Q: The target is a MEDS domain-containing protein from Planococcus, possibly just one domain of it. Its sequence is: MTKKVEELSEGLQRKKTGHIFYYSNVLEKYVENAISYIVFGIKQGDHVLLVENTRIYPMIRKELEQRLTVEELEKVLYIDNFDFYWRNNNFHPRTIMNHFNEVAGPLLESGKAVRTWGHIEWGMQEDIEREIVEYEKELDTIVHEKDAVSVCAYDASKVTDSLKTKLMAVHGLYMTDEKVHALAMNKAQESDTA
The starting design is an 83-residue minibinder: DEELEEEERRIEKEIKGFIKEIKSVKKKIEEAIEKMAKNGDNEADEKELKRLLKKLEFLIDQFFDVIFRLRRVRRRRRREERQ

Predicted starting complex, target first:
Amino acid sequence: MTKKVEELSEGLQRKKTGHIFYYSNVLEKYVENAISYIVFGIKQGDHVLLVENTRIYPMIRKELEQRLTVEELEKVLYIDNFDFYWRNNNFHPRTIMNHFNEVAGPLLESGKAVRTWGHIEWGMQEDIEREIVEYEKELDTIVHEKDAVSVCAYDASKVTDSLKTKLMAVHGLYMTDEKVHALAMNKAQESDTA
Amino acid sequence: DEELEEEERRIEKEIKGFIKEIKSVKKKIEEAIEKMAKNGDNEADEKELKRLLKKLEFLIDQFFDVIFRLRRVRRRRRREERQ
């Protein structure tokens, strides 16, 4: 519970990039890590954009209701991941970024910080993988330009080795269910000590 | 040529149908969750929620499959137009 929130916070504070590829194997750990990310962001005064499927969201919300006040919960902005990523029946990077700006733009213009947790699902369609990589490349640019923090989460059982390699190449940070190791700290320390 | 054009239109109609069903099922899921939060969990409500989630999963899988078919038909049409 609290240990993962602290470790994620420390990793993000030591690394200047906030574009995280989360390669998740175990649903229970996934939910715990999402909750930790959200709670930490809210306690820092940020808003959190949670892009998640209809099945998992209630599991996260249930725990957030126990840990956050009503006021704090209002800073968690939930959108179903199918509605967010597949608007107009297409996975199109610019359209997705326009959706983000529609939701987060007013907050950013008023000076609020926004963190994102997005769960990408694509039905394992090989033709879509190219668009996914292009989306992540565009997002990486935006994250660095705006000094934002974004977790892009993937179900490991649905990610091919080829896609995993490409995703690791376009994210500055890599995260697994163990998470202490997926924090920017572990990746940065391995780079510094290797 | 006309066969491919008609197939594309038929697939587009299928997509619209799946989107409509997905939206409807999502609304029912939201209502079921609100009911359980308000009245407490019971076996009947949990069973209905599980059924709705399974239906949603199926519909989303079907949607992805139909999108894939649409993309293939459109590629075939482009190739034939070049010939």
């Amino acid at each position: 519970m609290t240990k993962k929130v602290e470790e994620l916070s420390e990793g993000l504070q030591r690394k200047k990039t906030g574009h995280i590829f989360y390669y998740s194997n175990v649903l229970e750990k996934y939910v715990e890590n999402a909750i930790s990310y959200i709670v930490f962001g809210i306690k820092q005064g940020d808003h959190v954009l949670l892009v998640e499927n209809t099945r998992i969201y209630p599991m996260i919300r249930k725990e957030l209701e126990q840990r956050l006040t009503v006021e704090e919960l209002e800073k968690v902005l939930y959108i179903d991941n199918f509605d967010f990523y597949w608007r107009n029946n297409n996975f199109h990077p610019r359209t997705i970024m326009n959706h983000f700006n529609e939701v987060a733009g007013p907050l950013l213009e008023s000076g609020k910080a926004v963190r994102t947790w997005g769960h990408i699902e694509w039905g394992m369609q090989e033709d879509i993988e190219r668009e996914i990589v292009e989306y992540e490349k565009e997002l990486d640019t935006i994250v660095h330009e705006k000094d934002a923090v974004s977790v892009c989460a993937y179900d490991a059982s649905k990610v091919t080795d080829s896609l995993k390699t490409k995703l690791m190449a376009v994210h500055g940070l890599y995260m697994t269910d163990e998470k202490v190791h997926a924090l920017a700290m572990n990746k940065a320390q391995e780079s510094d000590t290797a | 040529d006309e066969e491919l054009e008609e197939e594309e239109r038929r697939i587009e109609k299928e997509i619209k149908g799946f989107i409509k069903e997905i939206k409807s099922v999502k609304k029912k899921i939201e209502e079921a969750i609100e009911k359980m939060a308000k009245n407490g969990d019971n076996e009947a409500d949990e069973k209905e929620l599980k059924r709705l989630l399974k239906k949603l999963e199926f519909l989303i899988d079907q949607f992805f499959d139909v999108i894939f078919r649409l993309r293939r038909v459109r590629r075939r049409r482009r190739r034939e137009e070049r010939q």
How does it sit?

A: It is modelled as two long helices joined by a loop, both lying against the target. From helix 1, Ile15 and Ile19 touch the target's Asn89, Ile22 meets Phe82, Ile29 meets Thr54 and Ile33 meets Pro58, while Lys26 forms salt bridges with Asp80 and Asp83. From helix 2, Leu53 and Leu56 cover Thr54. Phe63 lies among Phe82, Trp86 and Asn89, and Phe64 contacts Trp86, Trp122 and Gly123. Farther along, Ile67 touches Asn89, Phe68 reaches Gln125 and Asp127, and Arg71 and Arg75 face acidic residues. Both the structures and the effects of mutations here are computed, from models and interface scores; none is measured by experiment.

Q: The first round changes two neighbours on helix 2, Ile67 to Asn and Phe68 to Tyr. Ile67 rests on the target's Asn89, and Phe68 on Gln125 and Asp127. What happens?

A: Predicted affinity rises by a large margin, so the double mutant becomes the parent sequence. Asn67 now hydrogen-bonds to the backbone of Asn89, and Tyr68 keeps both of its predecessor's contacts. Arg71 loses a salt bridge with Glu131. A likely reason is that polar groups suit this polar patch better than purely greasy ones, but the round cannot divide the credit between the two mutations.

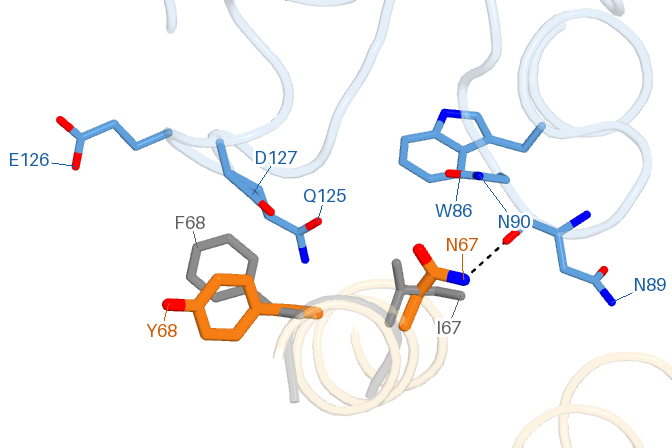
Close-up of Ile67 to Asn and Phe68 to Tyr, old side chains gray, new ones orange, and target residues including Asn89, Gln125 and Asp127 blue. Throughout, dashed lines are the polar contacts of just the one model drawn; some don't hold up in repeat predictions, and the text doesn't count them.

Q: With Asn67 and Tyr68 in place, the next round pairs Phe63 to Met with Arg75 to Lys. Phe63 touches Phe82, Trp86 and Asn89 of the target; Arg75 has a salt bridge with Asp127.

A: This pair ranks far worse, and the parent sequence stays. Met63 keeps only Phe82, and Lys75 has no steady partner, although it carries the same charge as arginine. The loss of the aromatic ring between Phe82 and Trp86 may matter most, but the two mutations are not separated.

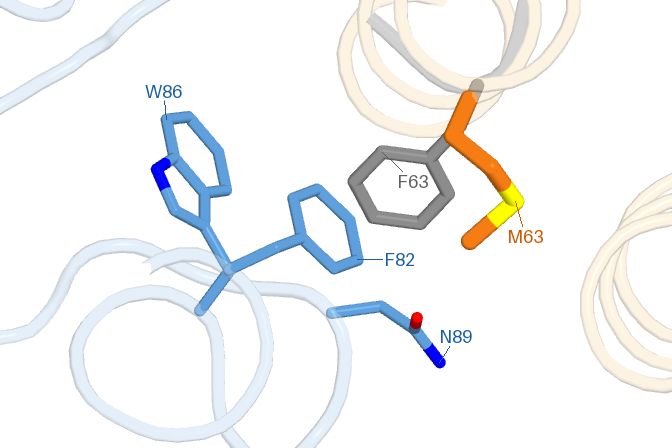
Close-up of Phe63 to Met, with the target's Phe82, Trp86 and Asn89.

Q: What about Asp65 to Met together with Asn67 to His? Asp65 only grazes the target's Gln125, while Asn67 holds the backbone of Asn89.

A: The double mutant is inferior by the score, so it is not carried forward. Yet His67 keeps the hydrogen bond to the Asn89 backbone, adds one to Asn90 and touches Trp86, and Arg71 regains its salt bridge with Glu131. Met65 finds no steady contact. The contacts don't explain the decline: more of them does not guarantee a better prediction.

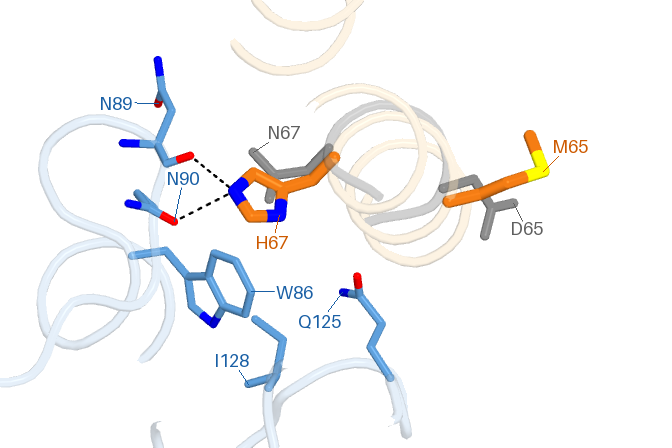
Close-up of Asn67 to His and Asp65 to Met, with target residues including Trp86, Asn89, Asn90 and Gln125.

Q: Now Phe64 to Val and Arg71 to Tyr. Phe64 contacts Trp86, Trp122 and Gly123; Arg71 hydrogen-bonds to Gln125, pairs with Asp127 and lies against Ile128.

A: The combination is predicted to destabilize the complex strongly, and the parent sequence is kept. Neither new side chain can be placed reliably against the target. Valine is much smaller than phenylalanine, and tyrosine lacks arginine's positive charge, so either loss could contribute.

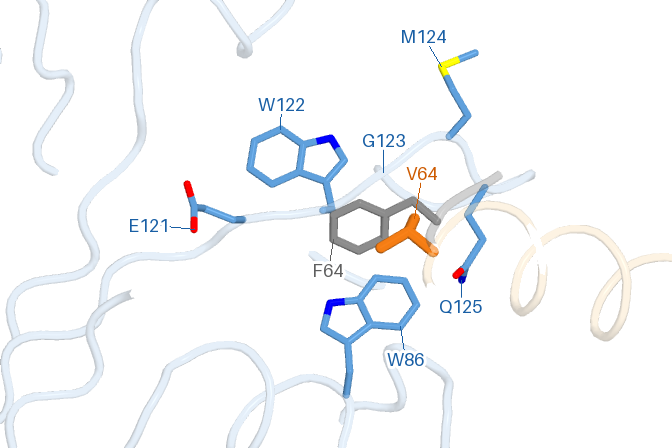
Close-up of Phe64 to Val, with target residues including Trp86, Trp122 and Gly123.

Q: Asp41 to Glu is a milder change, in the loop between the helices. Asp41 has no steady contact with the target.

A: It is predicted to be neutral, and the parent sequence remains as it was. Glu41 has no steady contact either. The charge is unchanged and the site lies away from the interface, which probably accounts for the result.

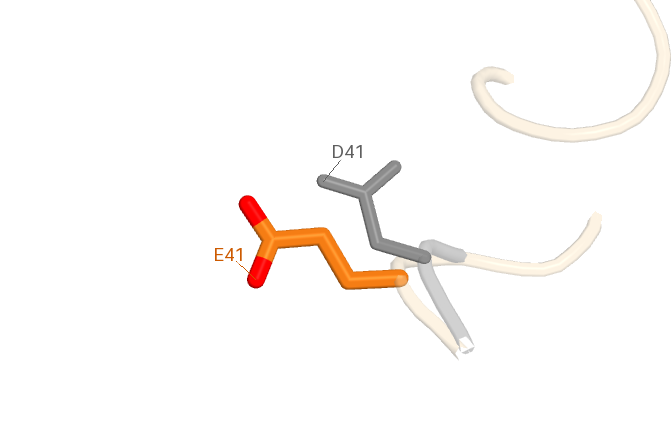
Close-up of Asp41 to Glu, with the old binder laid onto the new pose and no target residue close enough to draw.

Q: Phe64 comes up again, this time alone, as Phe64 to Leu. The parent residue touches Trp86, Trp122 and Gly123. Is another greasy side chain enough?

A: Apparently not: the mutation is predicted to be highly deleterious and is dropped. Leu64 still touches Trp86, and its backbone hydrogen-bonds to Gln125, but the contacts with Trp122 and Gly123 disappear. Leucine is hydrophobic but has no aromatic ring, so the pocket seems to need phenylalanine's flat bulk. Here the effect belongs to position 64 alone.

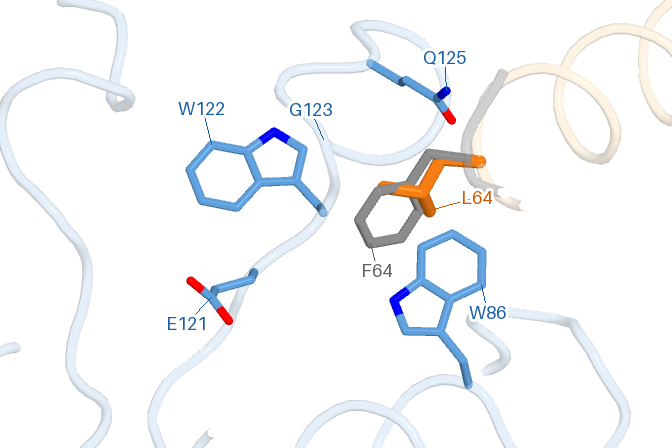
Close-up of Phe64 to Leu, with target residues including Trp86, Trp122, Gly123 and Gln125.

Q: Next come Ile22 to Thr on helix 1 and Tyr68 to Pro on helix 2. Ile22 lies on the target's Phe82, and Tyr68 on Gln125 and Asp127.

A: Predicted affinity falls sharply, leaving the parent sequence in place. Neither replacement has a trustworthy position at the interface. Proline tends to disrupt a helix, and threonine is more polar than isoleucine beside Phe82; both are plausible causes, and the round does not tell them apart.

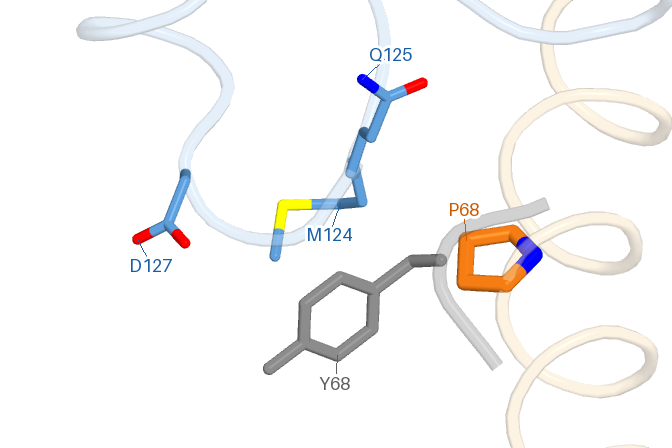
Close-up of Tyr68 to Pro, with the target's Met124, Gln125 and Asp127.

Q: Suppose Asn67 returns to Ile while Tyr68 becomes Lys. That removes the hydrogen bond to the Asn89 backbone and the tyrosine that covers Gln125 and Asp127.

A: This version ranks worse than the parent sequence, which stays. Ile67 touches Asn89 again, but Lys68 merely brushes Gln125, and Phe63 loses Trp86. Arg71 gains a hydrogen bond to the backbone of Asp127. Lysine's positive charge might have been expected to suit Asp127, yet no such pairing appears; losing the tyrosine ring and the Asn67 hydrogen bond may together explain the drop.

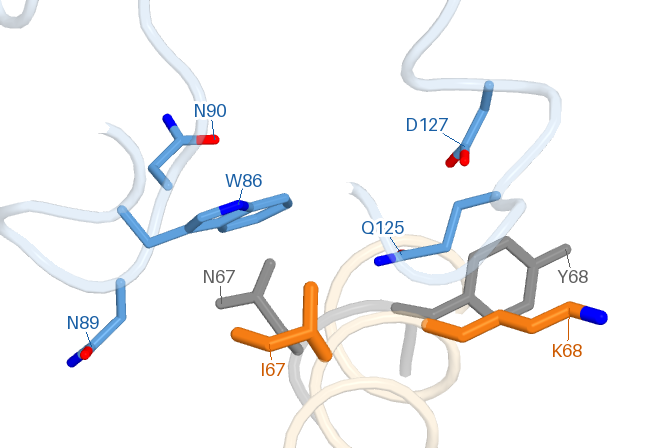
Close-up of Asn67 to Ile and Tyr68 to Lys, with target residues including Asn89, Gln125 and Asp127.

Q: How does Ile22 to Met fare by itself? Ile22 contacts Phe82, and methionine is also hydrophobic.

A: It is predicted to be deleterious, though not drastically, and is not kept. Met22 still touches Phe82, so the contacts alone don't account for the loss. Perhaps the longer, more flexible side chain fits less neatly here.

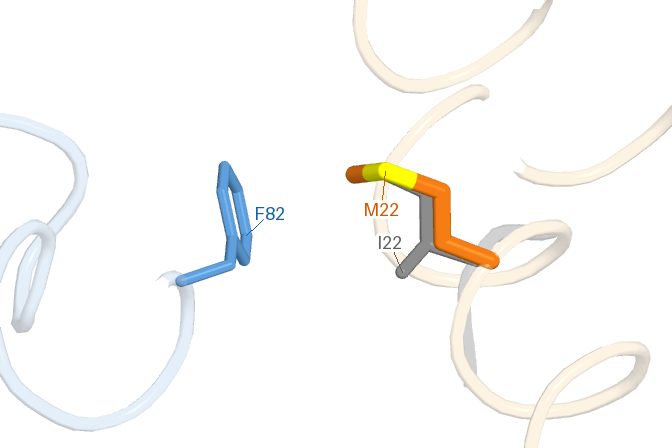
Close-up of Ile22 to Met, with the target's Phe82.

Q: Two more helix 1 positions change together: Lys26 to Asn and Ile33 to Tyr. Lys26 has salt bridges with Asp80 and Asp83, and Ile33 touches Pro58.

A: The pair is far inferior by the score, so the parent sequence stands. Asn26 hydrogen-bonds to Thr54 instead of pairing with the aspartates, Tyr33 keeps Pro58, and Ile29 loses Thr54. Removing a positive charge that faces two negative ones is a likely cost, but the share due to Tyr33 is unknown.

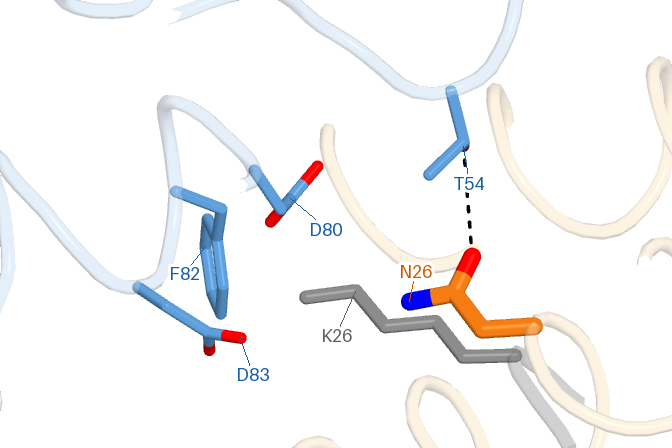
Close-up of Lys26 to Asn, with the target's Thr54, Asp80, Phe82 and Asp83.

Q: Then Leu56 to Ile, on helix 2, where the leucine lies against Thr54?

A: There is almost no predicted difference, and the parent sequence is retained. Ile56 makes only slight contact with Thr54, while neighbouring Glu57 now touches Arg55. Leucine and isoleucine are alike in size and greasiness, which fits the flat result.

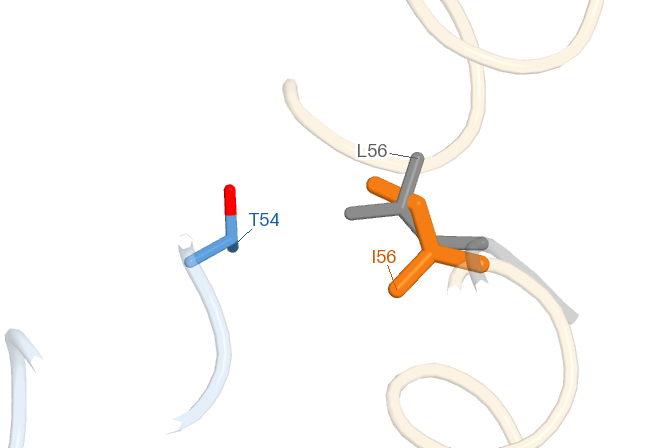
Close-up of Leu56 to Ile, with the target's Thr54.

Q: Position 22 returns with Ile22 to Val, a slightly smaller side chain facing Phe82.

A: This one ranks about level with the parent sequence, which is not replaced. Val22 still touches Phe82. It seems that a compact hydrophobic residue is sufficient here, even with a little less bulk.

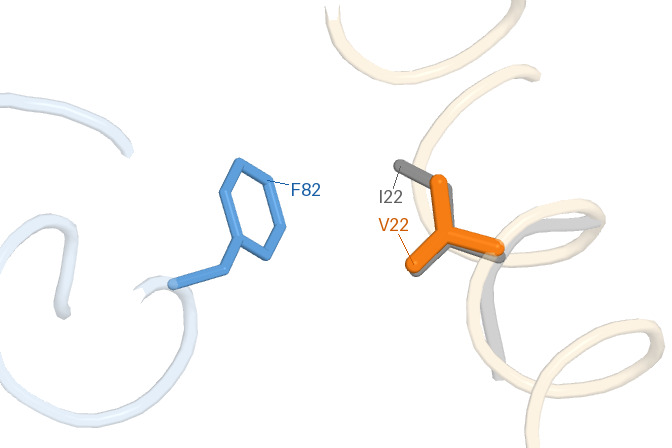
Close-up of Ile22 to Val, with the target's Phe82.

Q: What if Asn67 becomes Ser and Arg75 becomes Thr? The first gives up the hydrogen bond to the Asn89 backbone, the second the salt bridge with Asp127.

A: Surprisingly, the pair is predicted to be neutral, and the parent sequence continues. Ser67 has only faint contact with Trp86 and Asn89, and Thr75 has no steady partner. Neither lost interaction looks indispensable, unless one change offsets the other. This also makes Phe63 to Met the likelier culprit in the earlier pairing with Arg75 to Lys.

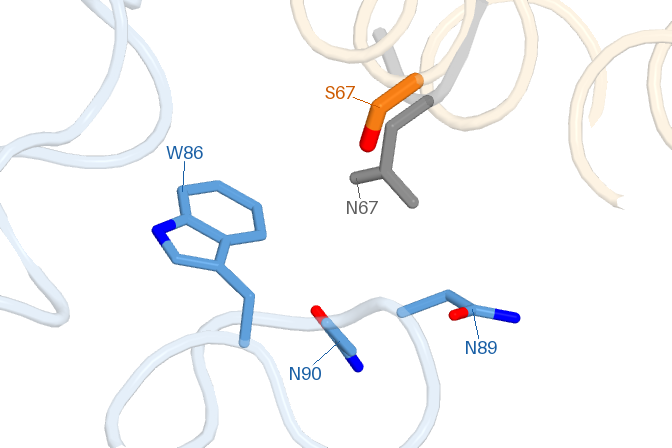
Close-up of Asn67 to Ser, with the target's Trp86, Asn89 and Asn90.

Q: Next, Ile19 to Phe is joined by Arg71 to Pro. Ile19 touches Asn89; Arg71 engages Gln125, Asp127 and Ile128.

A: Together they are predicted to weaken the complex, and neither is adopted. Phe19 reaches both Phe82 and Asn89, but Pro71 has no steady contact. Nearby, Tyr68 swaps Asp127 for Met124, and Arg75 pairs with Glu126 instead of Asp127. Loss of the arginine's charge, and proline's poor fit within a helix, are probable causes, though Phe19 is not cleared.

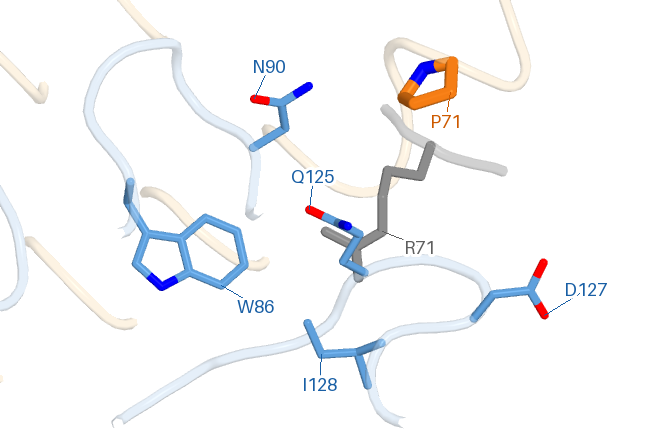
Close-up of Arg71 to Pro, with target residues including Gln125, Asp127 and Ile128.

Q: Now both helices gain a positive charge, through Ile22 to Lys and Ile60 to Arg. Ile22 covers Phe82, while Ile60 has no steady target contact.

A: The result is a steep predicted loss, so the parent sequence is unchanged. Neither new side chain is placed with confidence. A charged group in place of a greasy one against Phe82 is a reasonable suspect, but Arg60 was not tested separately.

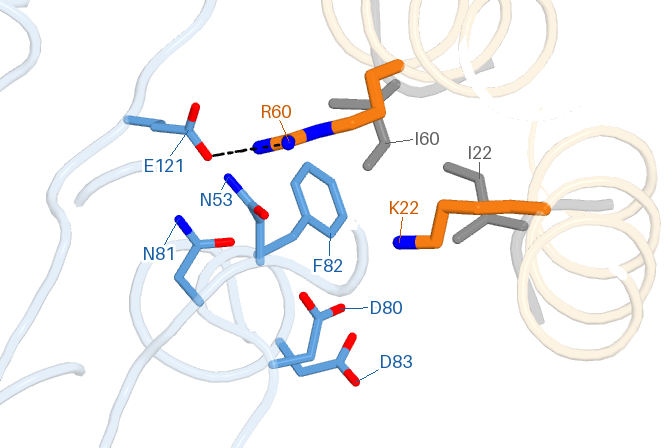
Close-up of Ile60 to Arg and Ile22 to Lys, with target residues including Asp80, Phe82 and Asp83.

Q: And if both central aromatics change, Phe63 to Leu and Phe64 to Gln? Between them they cover Phe82, Trp86, Asn89, Trp122 and Gly123.

A: The double mutant ranks far below the parent sequence, which is kept. Neither residue settles into a dependable position. Both rings are gone, and glutamine is polar as well, so the loss of aromatic and hydrophobic contact probably drives the fall.

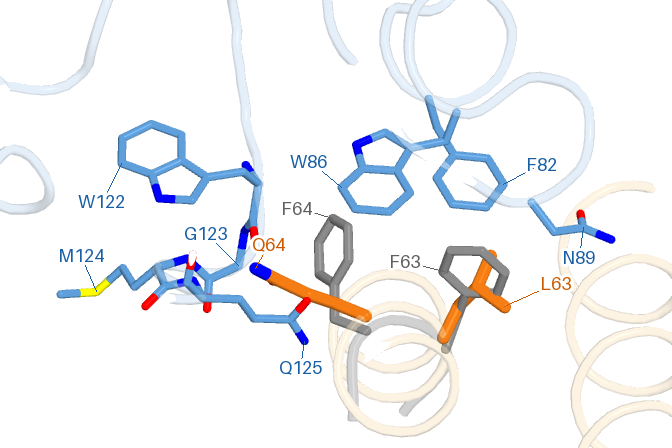
Close-up of Phe64 to Gln and Phe63 to Leu, with the variant laid onto the earlier design's pose and target residues including Phe82, Trp86 and Trp122.

Q: Ile60 to Lys now appears on its own. The isoleucine has no steady contact with the target.

A: It is predicted to be beneficial, a plain gain, and Lys60 joins Asn67 and Tyr68 in the parent sequence. Lys60 now touches Phe82, and Phe64 adds a contact with Gln125. Lysine's long carbon chain may cover Phe82 while its charged end stays in water. This also casts more suspicion on Ile22 to Lys in the earlier pair, though arginine at 60 remains untested alone.

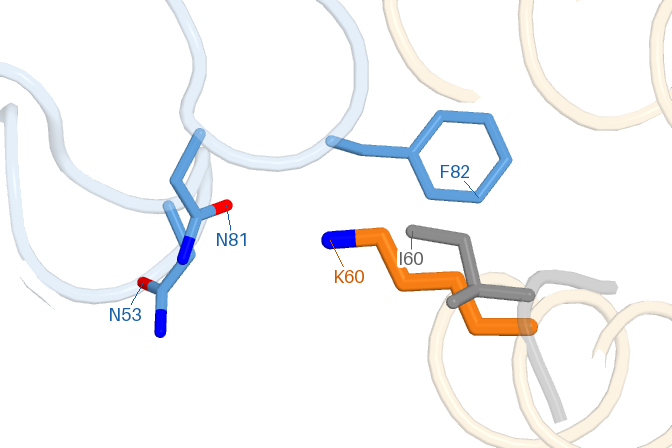
Close-up of Ile60 to Lys, with the target's Asn53, Asn81 and Phe82.

Q: With Lys60 included, what does Lys23 to Arg do? Lys23 has no steady contact.

A: By the score it is a tie, and the parent sequence does not change. Arg23 has no steady contact either, and the positive charge is preserved, so little difference is expected.

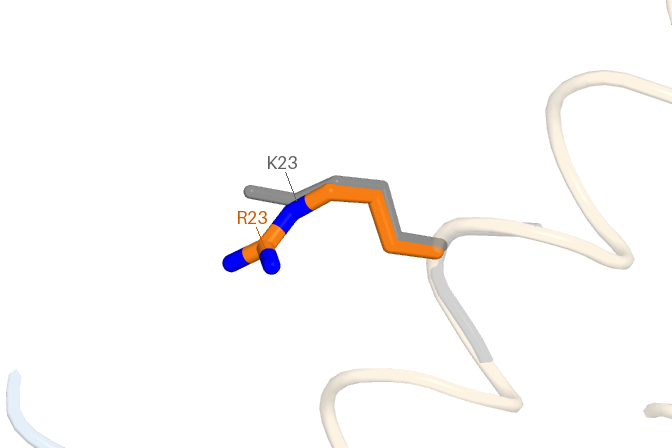
Close-up of Lys23 to Arg, with no target residue close enough to draw.

Q: Which design is the overall best?

A: It is the starting design with Ile60 to Lys, Ile67 to Asn and Phe68 to Tyr, and it ranks far better than the start: DEELEEEERRIEKEIKGFIKEIKSVKKKIEEAIEKMAKNGDNEADEKELKRLLKKLEFLKDQFFDVNYRLRRVRRRRRREERQ

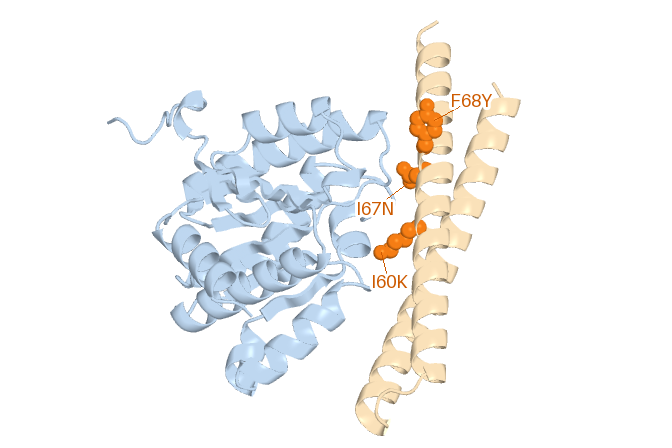
The whole final complex, target pale blue and binder pale orange, with the side chains that differ from the start as orange spheres.

Q: So what does this target want from a binder?

A: The predictions favor an aromatic core on helix 2. Phe64, set against Trp86, Trp122 and Gly123, is the clearest case: even leucine alone costs a great deal. Phe63 also appears to need its ring, though its replacements were only tried in pairs. On helix 1, position 22 favors a compact hydrophobic residue against Phe82: isoleucine or valine serves, methionine is worse, and threonine and lysine appear only in pairs that fail badly.

Around this core, polar and charged groups help where they match the surface. Lysine at 60 is favored over isoleucine. Asn67 and Tyr68 are a strong pair, but their separate shares are unknown, and serine at 67 seems tolerable. Keeping Lys26 opposite Asp80 and Asp83, and Arg71 near Asp127, looks prudent, although both were changed only alongside other residues. Arg75 seems more dispensable.

The predictions advise against shrinking the aromatics, placing polar or charged residues at 22, or putting proline within helix 2, with the caveat that each proline came with a second mutation. Conservative swaps at 23, 41 and 56 change little, so effort is better spent on the core and its polar rim.